The target, a polymerase nucleotidyl transferase domain-containing protein from Cyanobacteriota: MKQAITAKVVKITTNKAEKILLNSGFNKKQAQVILSKVTNFCQHWKILEMSLFGSVLREDFRVDSDIDVLYRFAPNHGWDLFDIVQMKEELEEIFGRKVDLVNQEGLKNPYRRYEILKTHQLIYRHEQS

The starting minibinder, 63 residues long: MSDEFRRRTAANAGFAARVLLAQYPGDFEGAMRVLKGEFKKDNSPEKYQKILIKAVEEEFRRQ

Computed backbone of the complex, before any changes:
Amino acid sequence: MKQAITAKVVKITTNKAEKILLNSGFNKKQAQVILSKVTNFCQHWKILEMSLFGSVLREDFRVDSDIDVLYRFAPNHGWDLFDIVQMKEELEEIFGRKVDLVNQEGLKNPYRRYEILKTHQLIYRHEQS
Amino acid sequence: MSDEFRRRTAANAGFAARVLLAQYPGDFEGAMRVLKGEFKKDNSPEKYQKILIKAVEEEFRRQ
């Protein structure tokens, strides 16, 4: 039961994420490749959750817009500043455009935190054992 | 650390500043101390140090 519930949640999240990427100017093959690469990326970088937020979720998103990405690391991940810069560039290669990458645990402004958490869409969650 | 990696980090100075300051919330001097330690460890050219230091100062003022 527990494992089946986890698998269903991941599947639903992937379908919604694919629809968002389709609305953002990616075709279905691109969206599926992006989401597969995001899964491997998050596993490598010790990311527990990744979400899209901001204009990519709205009808006013342009094909030249940056993609707003929210992420949360596993505890004690060990990455330094320069690792995280490399991580951002790798994610930009996956999406093929600029990414505005925001650490969820670094969101201290309550107004911005409220807006992002109200409007974000999960695209990856680490499966717990 | 290669010169190309330093140039790419300087090109992402605003993002690097946000990451650093998020690790040291409300602690500008702590963030700056860490950054300057990395410059010394990496023997970073002064040009790149100035770019990153300025980015951290600007991000701190925005917060």

The site centres on a target helix that presents the nonpolar side chains L81, F82, I84 and V85, with L101 nearby on a strand. Around this patch lie the polar residues D83, Q86, K88 and E89, and D80 in the preceding loop. The starting binder meets it mainly through helix 1.

All structures and effects on binding described here are computed predictions, not laboratory measurements. Each mutant is compared with the parent sequence, meaning the best design up to that point.

The first substitution, T to I at position 9 in helix 1, is predicted to be tolerated. Threonine rests against target F82, and isoleucine reaches target V85 as well. The added contact brings no clear advantage, so T9 stays.

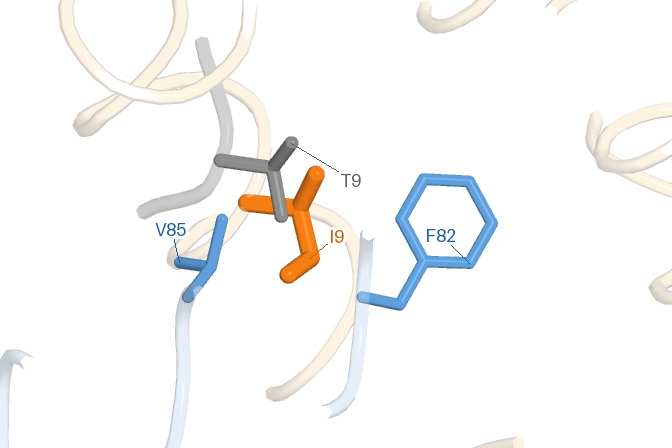
T to I at position 9, with the old side chain in gray, the new one in orange, and target F82 and V85 in blue. Only one of the repeated predictions is pictured each time, with dashes for its possible hydrogen bonds; the text counts only contacts that most of the models share.

With E to L at position 38 in helix 2, predicted binding is much stronger. Glutamate touches only F82 of the target, whereas leucine lies against D80, L81 and F82, and binder D42 now meets F82 too. A nonpolar side chain probably suits this patch better, and it also removes a negative charge near target D80. This mutant becomes the parent sequence.

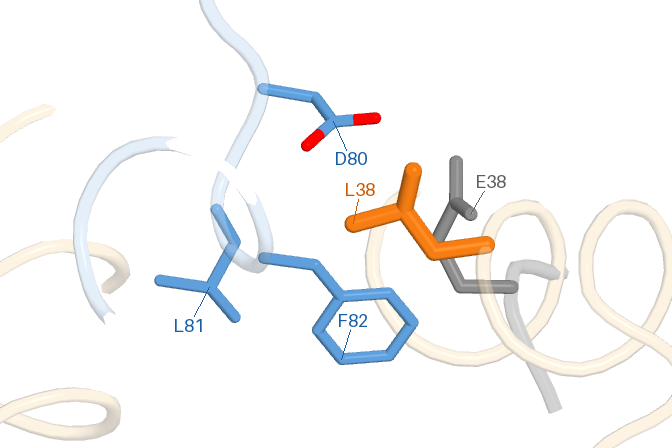
E to L at position 38, beside target D80, L81 and F82.

One turn along helix 2, D to Y at position 42 is predicted to be advantageous. Tyrosine keeps the contact with target F82 and both touches and hydrogen-bonds to target D80. Binder K41 gains a salt bridge to D80, and binder L52 reaches F82. Removing another carboxylate plausibly eases the approach to the target's aspartate. Y42 is carried forward.

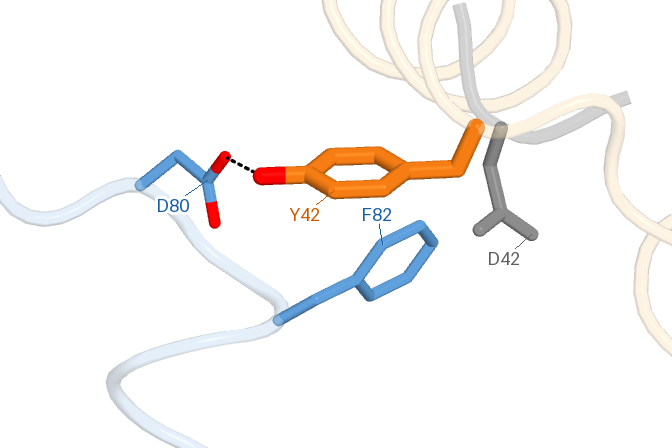
D to Y at position 42, with target D80 and F82.

L to F at position 52 in helix 3 leaves predicted binding unchanged. Either side chain touches target F82. Elsewhere, gains and losses may cancel: binder L35 reaches F82, for example, while binder N12 loses its hydrogen bond to target K88. The parent sequence keeps leucine.

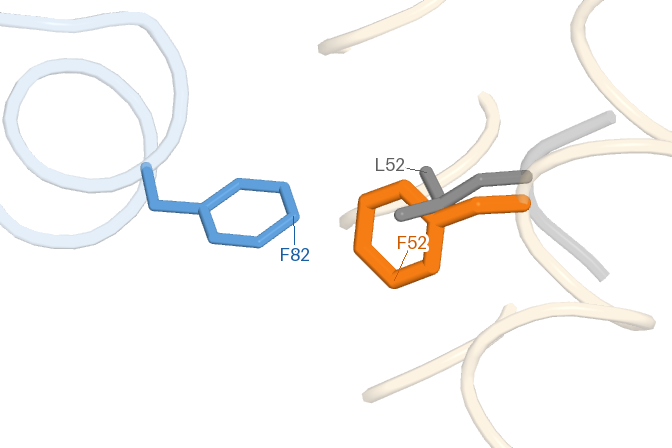
L to F at position 52, next to target F82.

In helix 1, R to H at position 8 makes no appreciable difference to predicted binding. Arginine's salt bridge to target E89 gives way to a hydrogen bond, and the side chains remain in contact. R8 is retained.

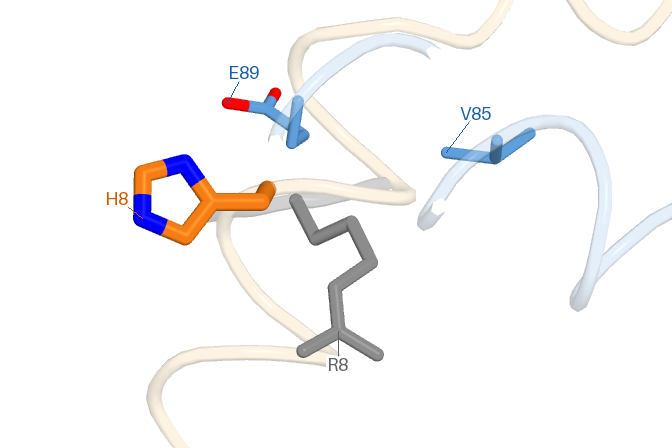
R to H at position 8, with target V85 and E89.

F to Y at position 60 in helix 3 is predicted to be tolerated. Neither ring makes lasting contact with the target, so the added hydroxyl has no evident partner there. The substitution is not kept.

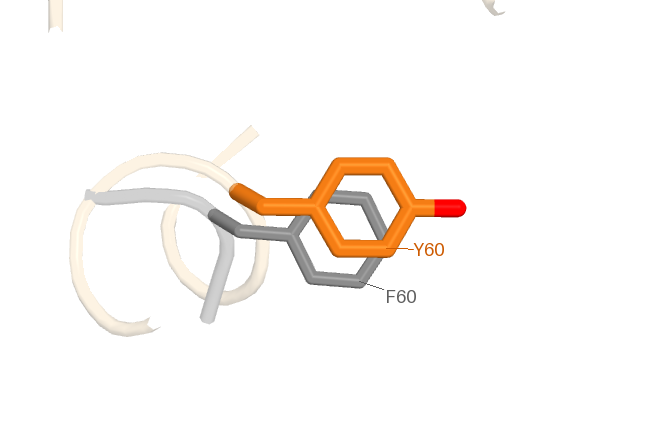
F to Y at position 60, with no target residue near enough to draw.

For L to Y at position 20 in helix 1, predicted binding is far weaker. In the parent sequence, leucine sits against target L81. The mutant cannot be placed reliably on the target, so its contacts are unknown, but a large ring may not fit the space. Leucine stays.

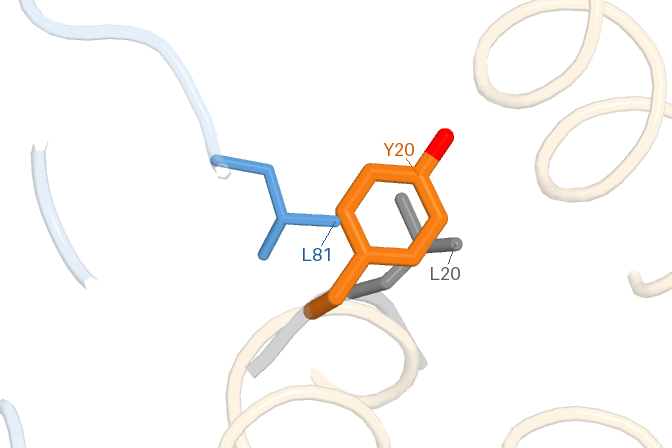
L to Y at position 20 near target L81, with the mutant laid onto the parent's pose.

A to I at position 16 in helix 1 leaves predicted binding about the same. Alanine touches target L81, and isoleucine extends to F82 and V85 as well. However, binder V19 loses contact with target I84, which may offset the gain. A16 remains.

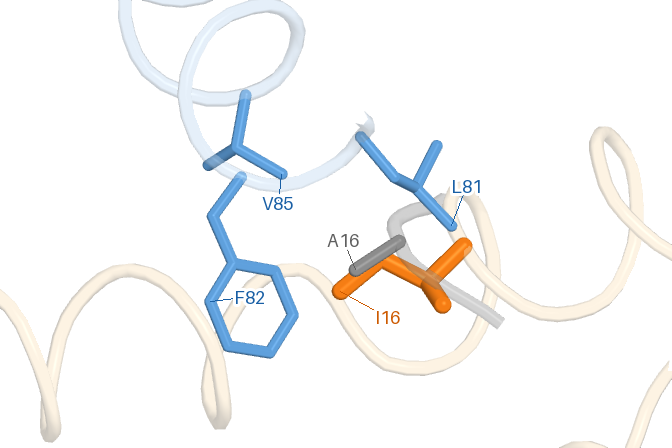
A to I at position 16, with target L81, F82 and V85.

Predicted binding is unchanged by R to A at position 8. Alanine still touches target E89 but cannot form the salt bridge, which suggests that this ion pair contributes little, as is common when water competes for the charges. The parent sequence stands.

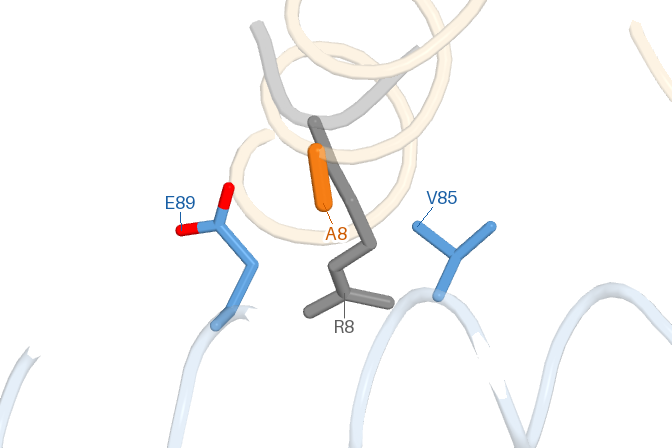
R to A at position 8, near target V85 and E89.

L to W at position 20 is predicted to be severely damaging. Tryptophan touches target L81 just as leucine does, so the contacts do not explain the loss. Its bulk may strain the surrounding packing. The mutant is set aside.

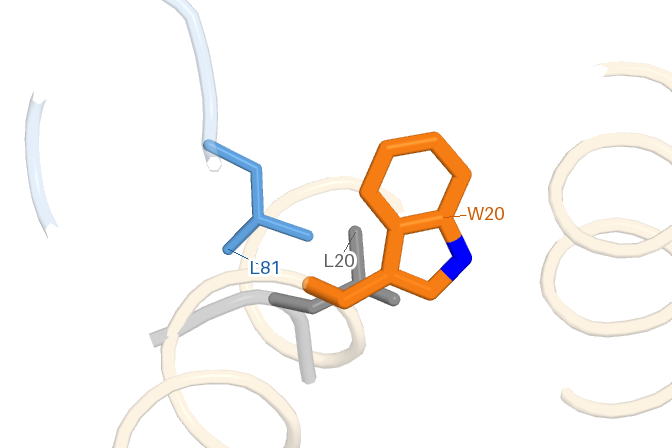
L to W at position 20, beside target L81.

With F to N at position 60, predicted binding holds steady. Asparagine, like phenylalanine, has no persistent target contact, consistent with a position outside the interface. F60 stays.

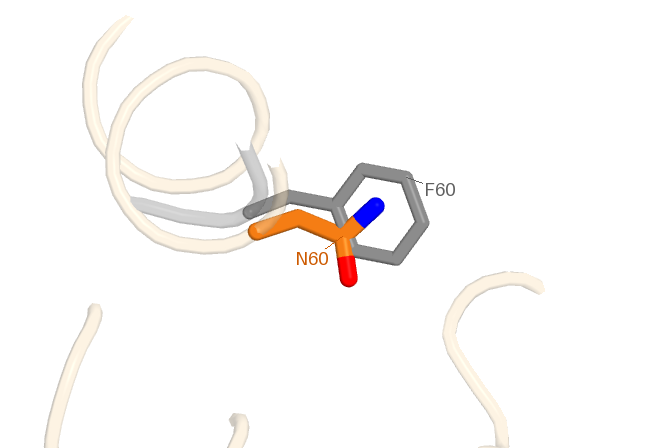
F to N at position 60, with no target residue in drawing range.

F to I at position 15 in helix 1 sharply reduces predicted binding. The phenyl ring spans target I84, V85, K88 and L101, linking helix and strand. No dependable bound arrangement emerges for the mutant, whose shorter, branched side chain presumably cannot cover the same surface. F15 is retained.

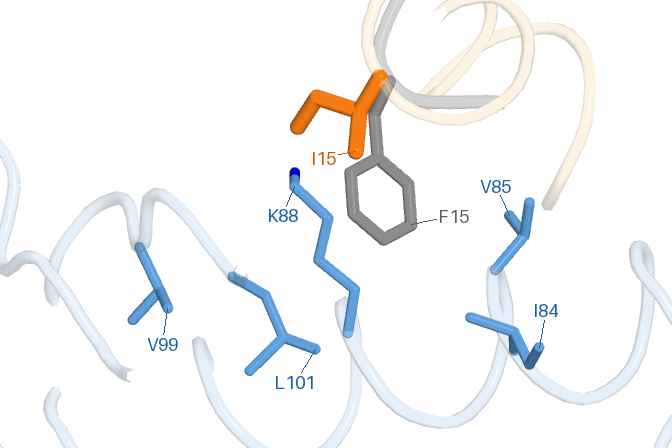
F to I at position 15, with the mutant laid onto the parent's pose among target I84, V85, K88, V99 and L101.

Predicted binding is improved by F to R at position 5 in helix 1. Phenylalanine touches target F82 in the starting design but has no stable partner in the current parent sequence. Arginine forms a salt bridge with target D83 and a hydrogen bond with target Q86, while binder M1 and L35 gain contact with F82. A long cationic side chain appears to suit this polar rim, and R5 joins the parent sequence.

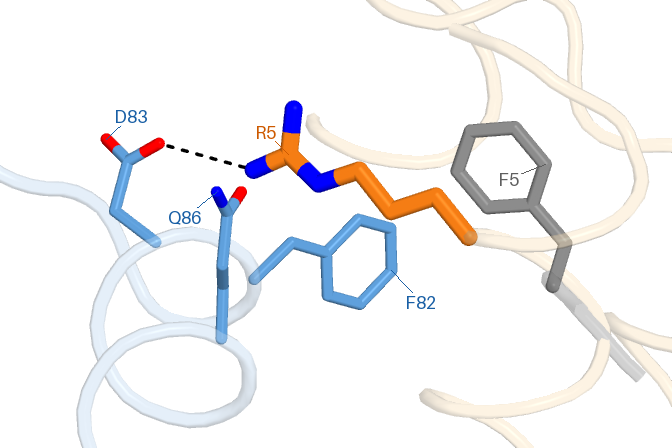
F to R at position 5, with target F82, D83 and Q86.

R to N at position 8 is predicted to be tolerated. Contact with target E89 persists without the salt bridge, again implying that the charge is dispensable. With nothing gained, R8 stays.

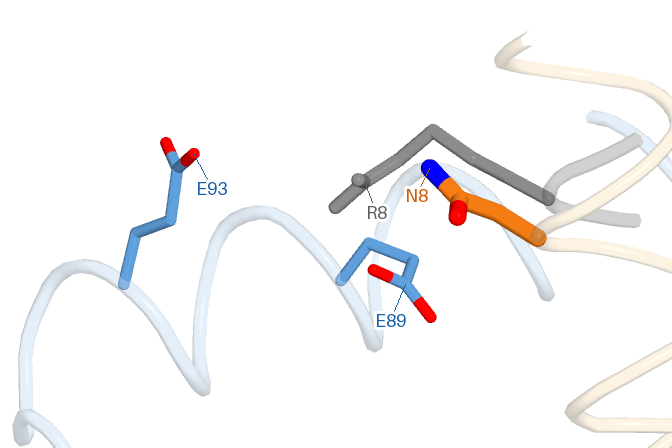
R to N at position 8, near target E89 and E93.

T to I at position 9, now made in the current parent sequence, leaves predicted binding unchanged. Here threonine touches target F82 and V85, while isoleucine touches only F82, and binder M1 and L35 lose contact with that ring. These contacts seem to carry little weight. Threonine is kept.

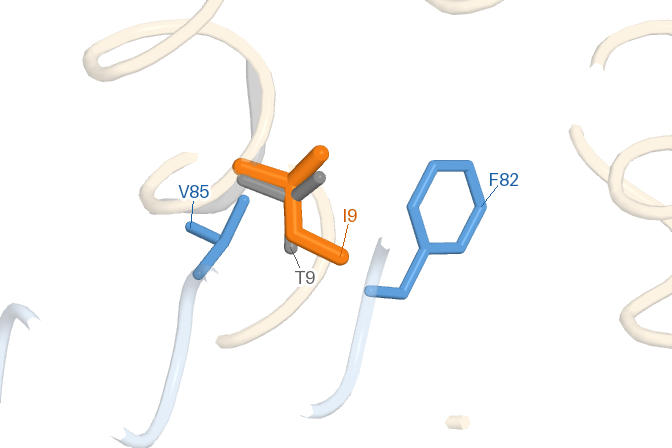
T to I at position 9, shown with target F82 and V85.

In the loop after helix 2, S to L at position 44 has no clear effect on predicted binding. Serine only grazes target F82, and leucine settles against it, perhaps adding little to a ring that is already well covered. S44 remains.

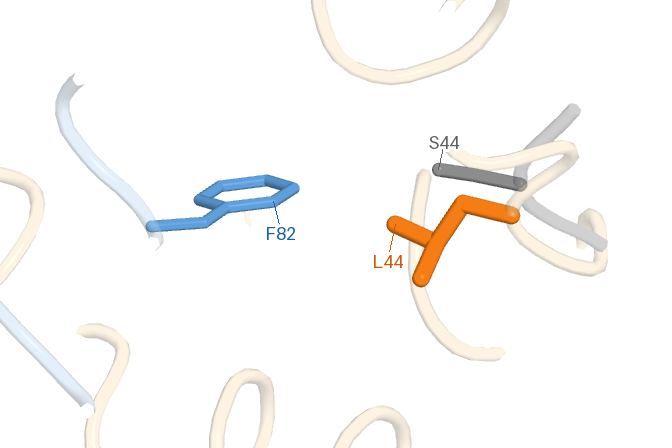
S to L at position 44, beside target F82.

With L to F at position 20, predicted binding is greatly reduced. Phenylalanine still meets target L81, but binder V19 and L38 lose that residue, and binder L35 loses target F82. All three aromatic replacements fare poorly, with or without a polar group, which points to size or shape as the likely cause. L20 is retained.

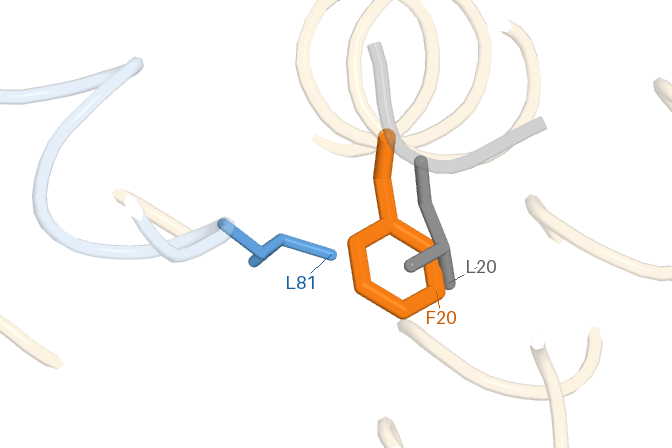
L to F at position 20 near target L81, with the parent binder laid onto the mutant's pose.

Y to F at position 42 is predicted to be damaging. The ring still touches target F82, but without the hydroxyl it neither hydrogen-bonds to nor touches target D80. Binder K41 loses its salt bridge to D80, and binder L35 and L52 lose F82. The hydroxyl probably helps hold helix 2 in place, and tyrosine stays.

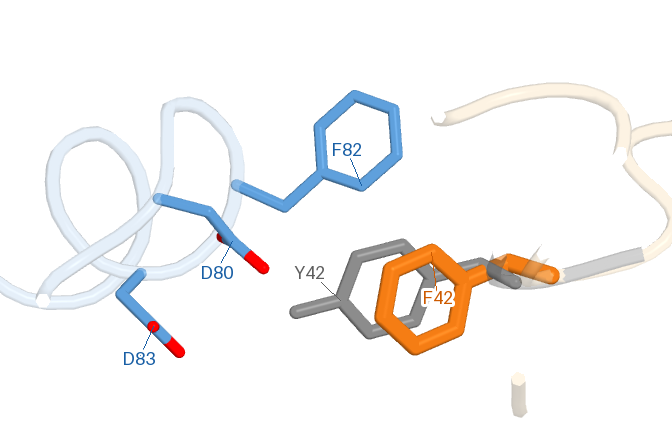
Y to F at position 42, with target D80, F82 and D83.

The best design combines E to L at position 38, D to Y at position 42 and F to R at position 5, and its predicted binding is much stronger than that of the starting design.

Its sequence is: MSDERRRRTAANAGFAARVLLAQYPGDFEGAMRVLKGLFKKYNSPEKYQKILIKAVEEEFRRQ

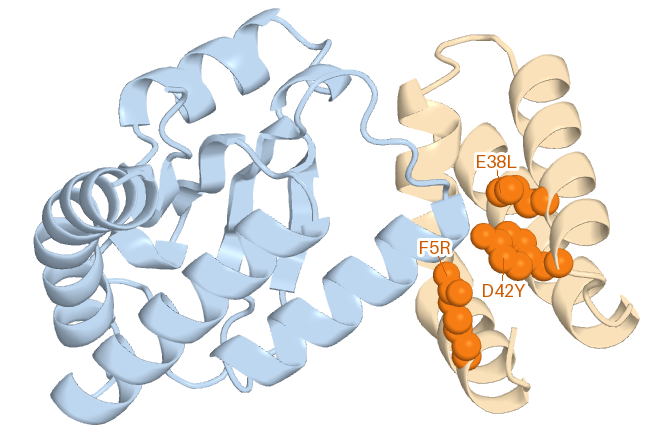
The final complex, with the target in pale blue, the binder in pale orange and the side chains that differ from the start as orange spheres.

For this target, the predictions favor a closely fitted nonpolar centre. Binder F15 covers target I84, V85 and L101, binder L20 meets target L81, and binder L38 lies across target L81 and F82. At the rim, they favor partners for the target's acids: tyrosine with its hydroxyl at position 42 for D80, and arginine at position 5 for D83.

They disfavor aromatic rings at position 20, isoleucine in place of the ring at position 15, and the starting acidic residues at positions 38 and 42. Positions 8 and 60 accept varied side chains, and the larger nonpolar residues tried at positions 9, 16, 44 and 52 bring no predicted benefit.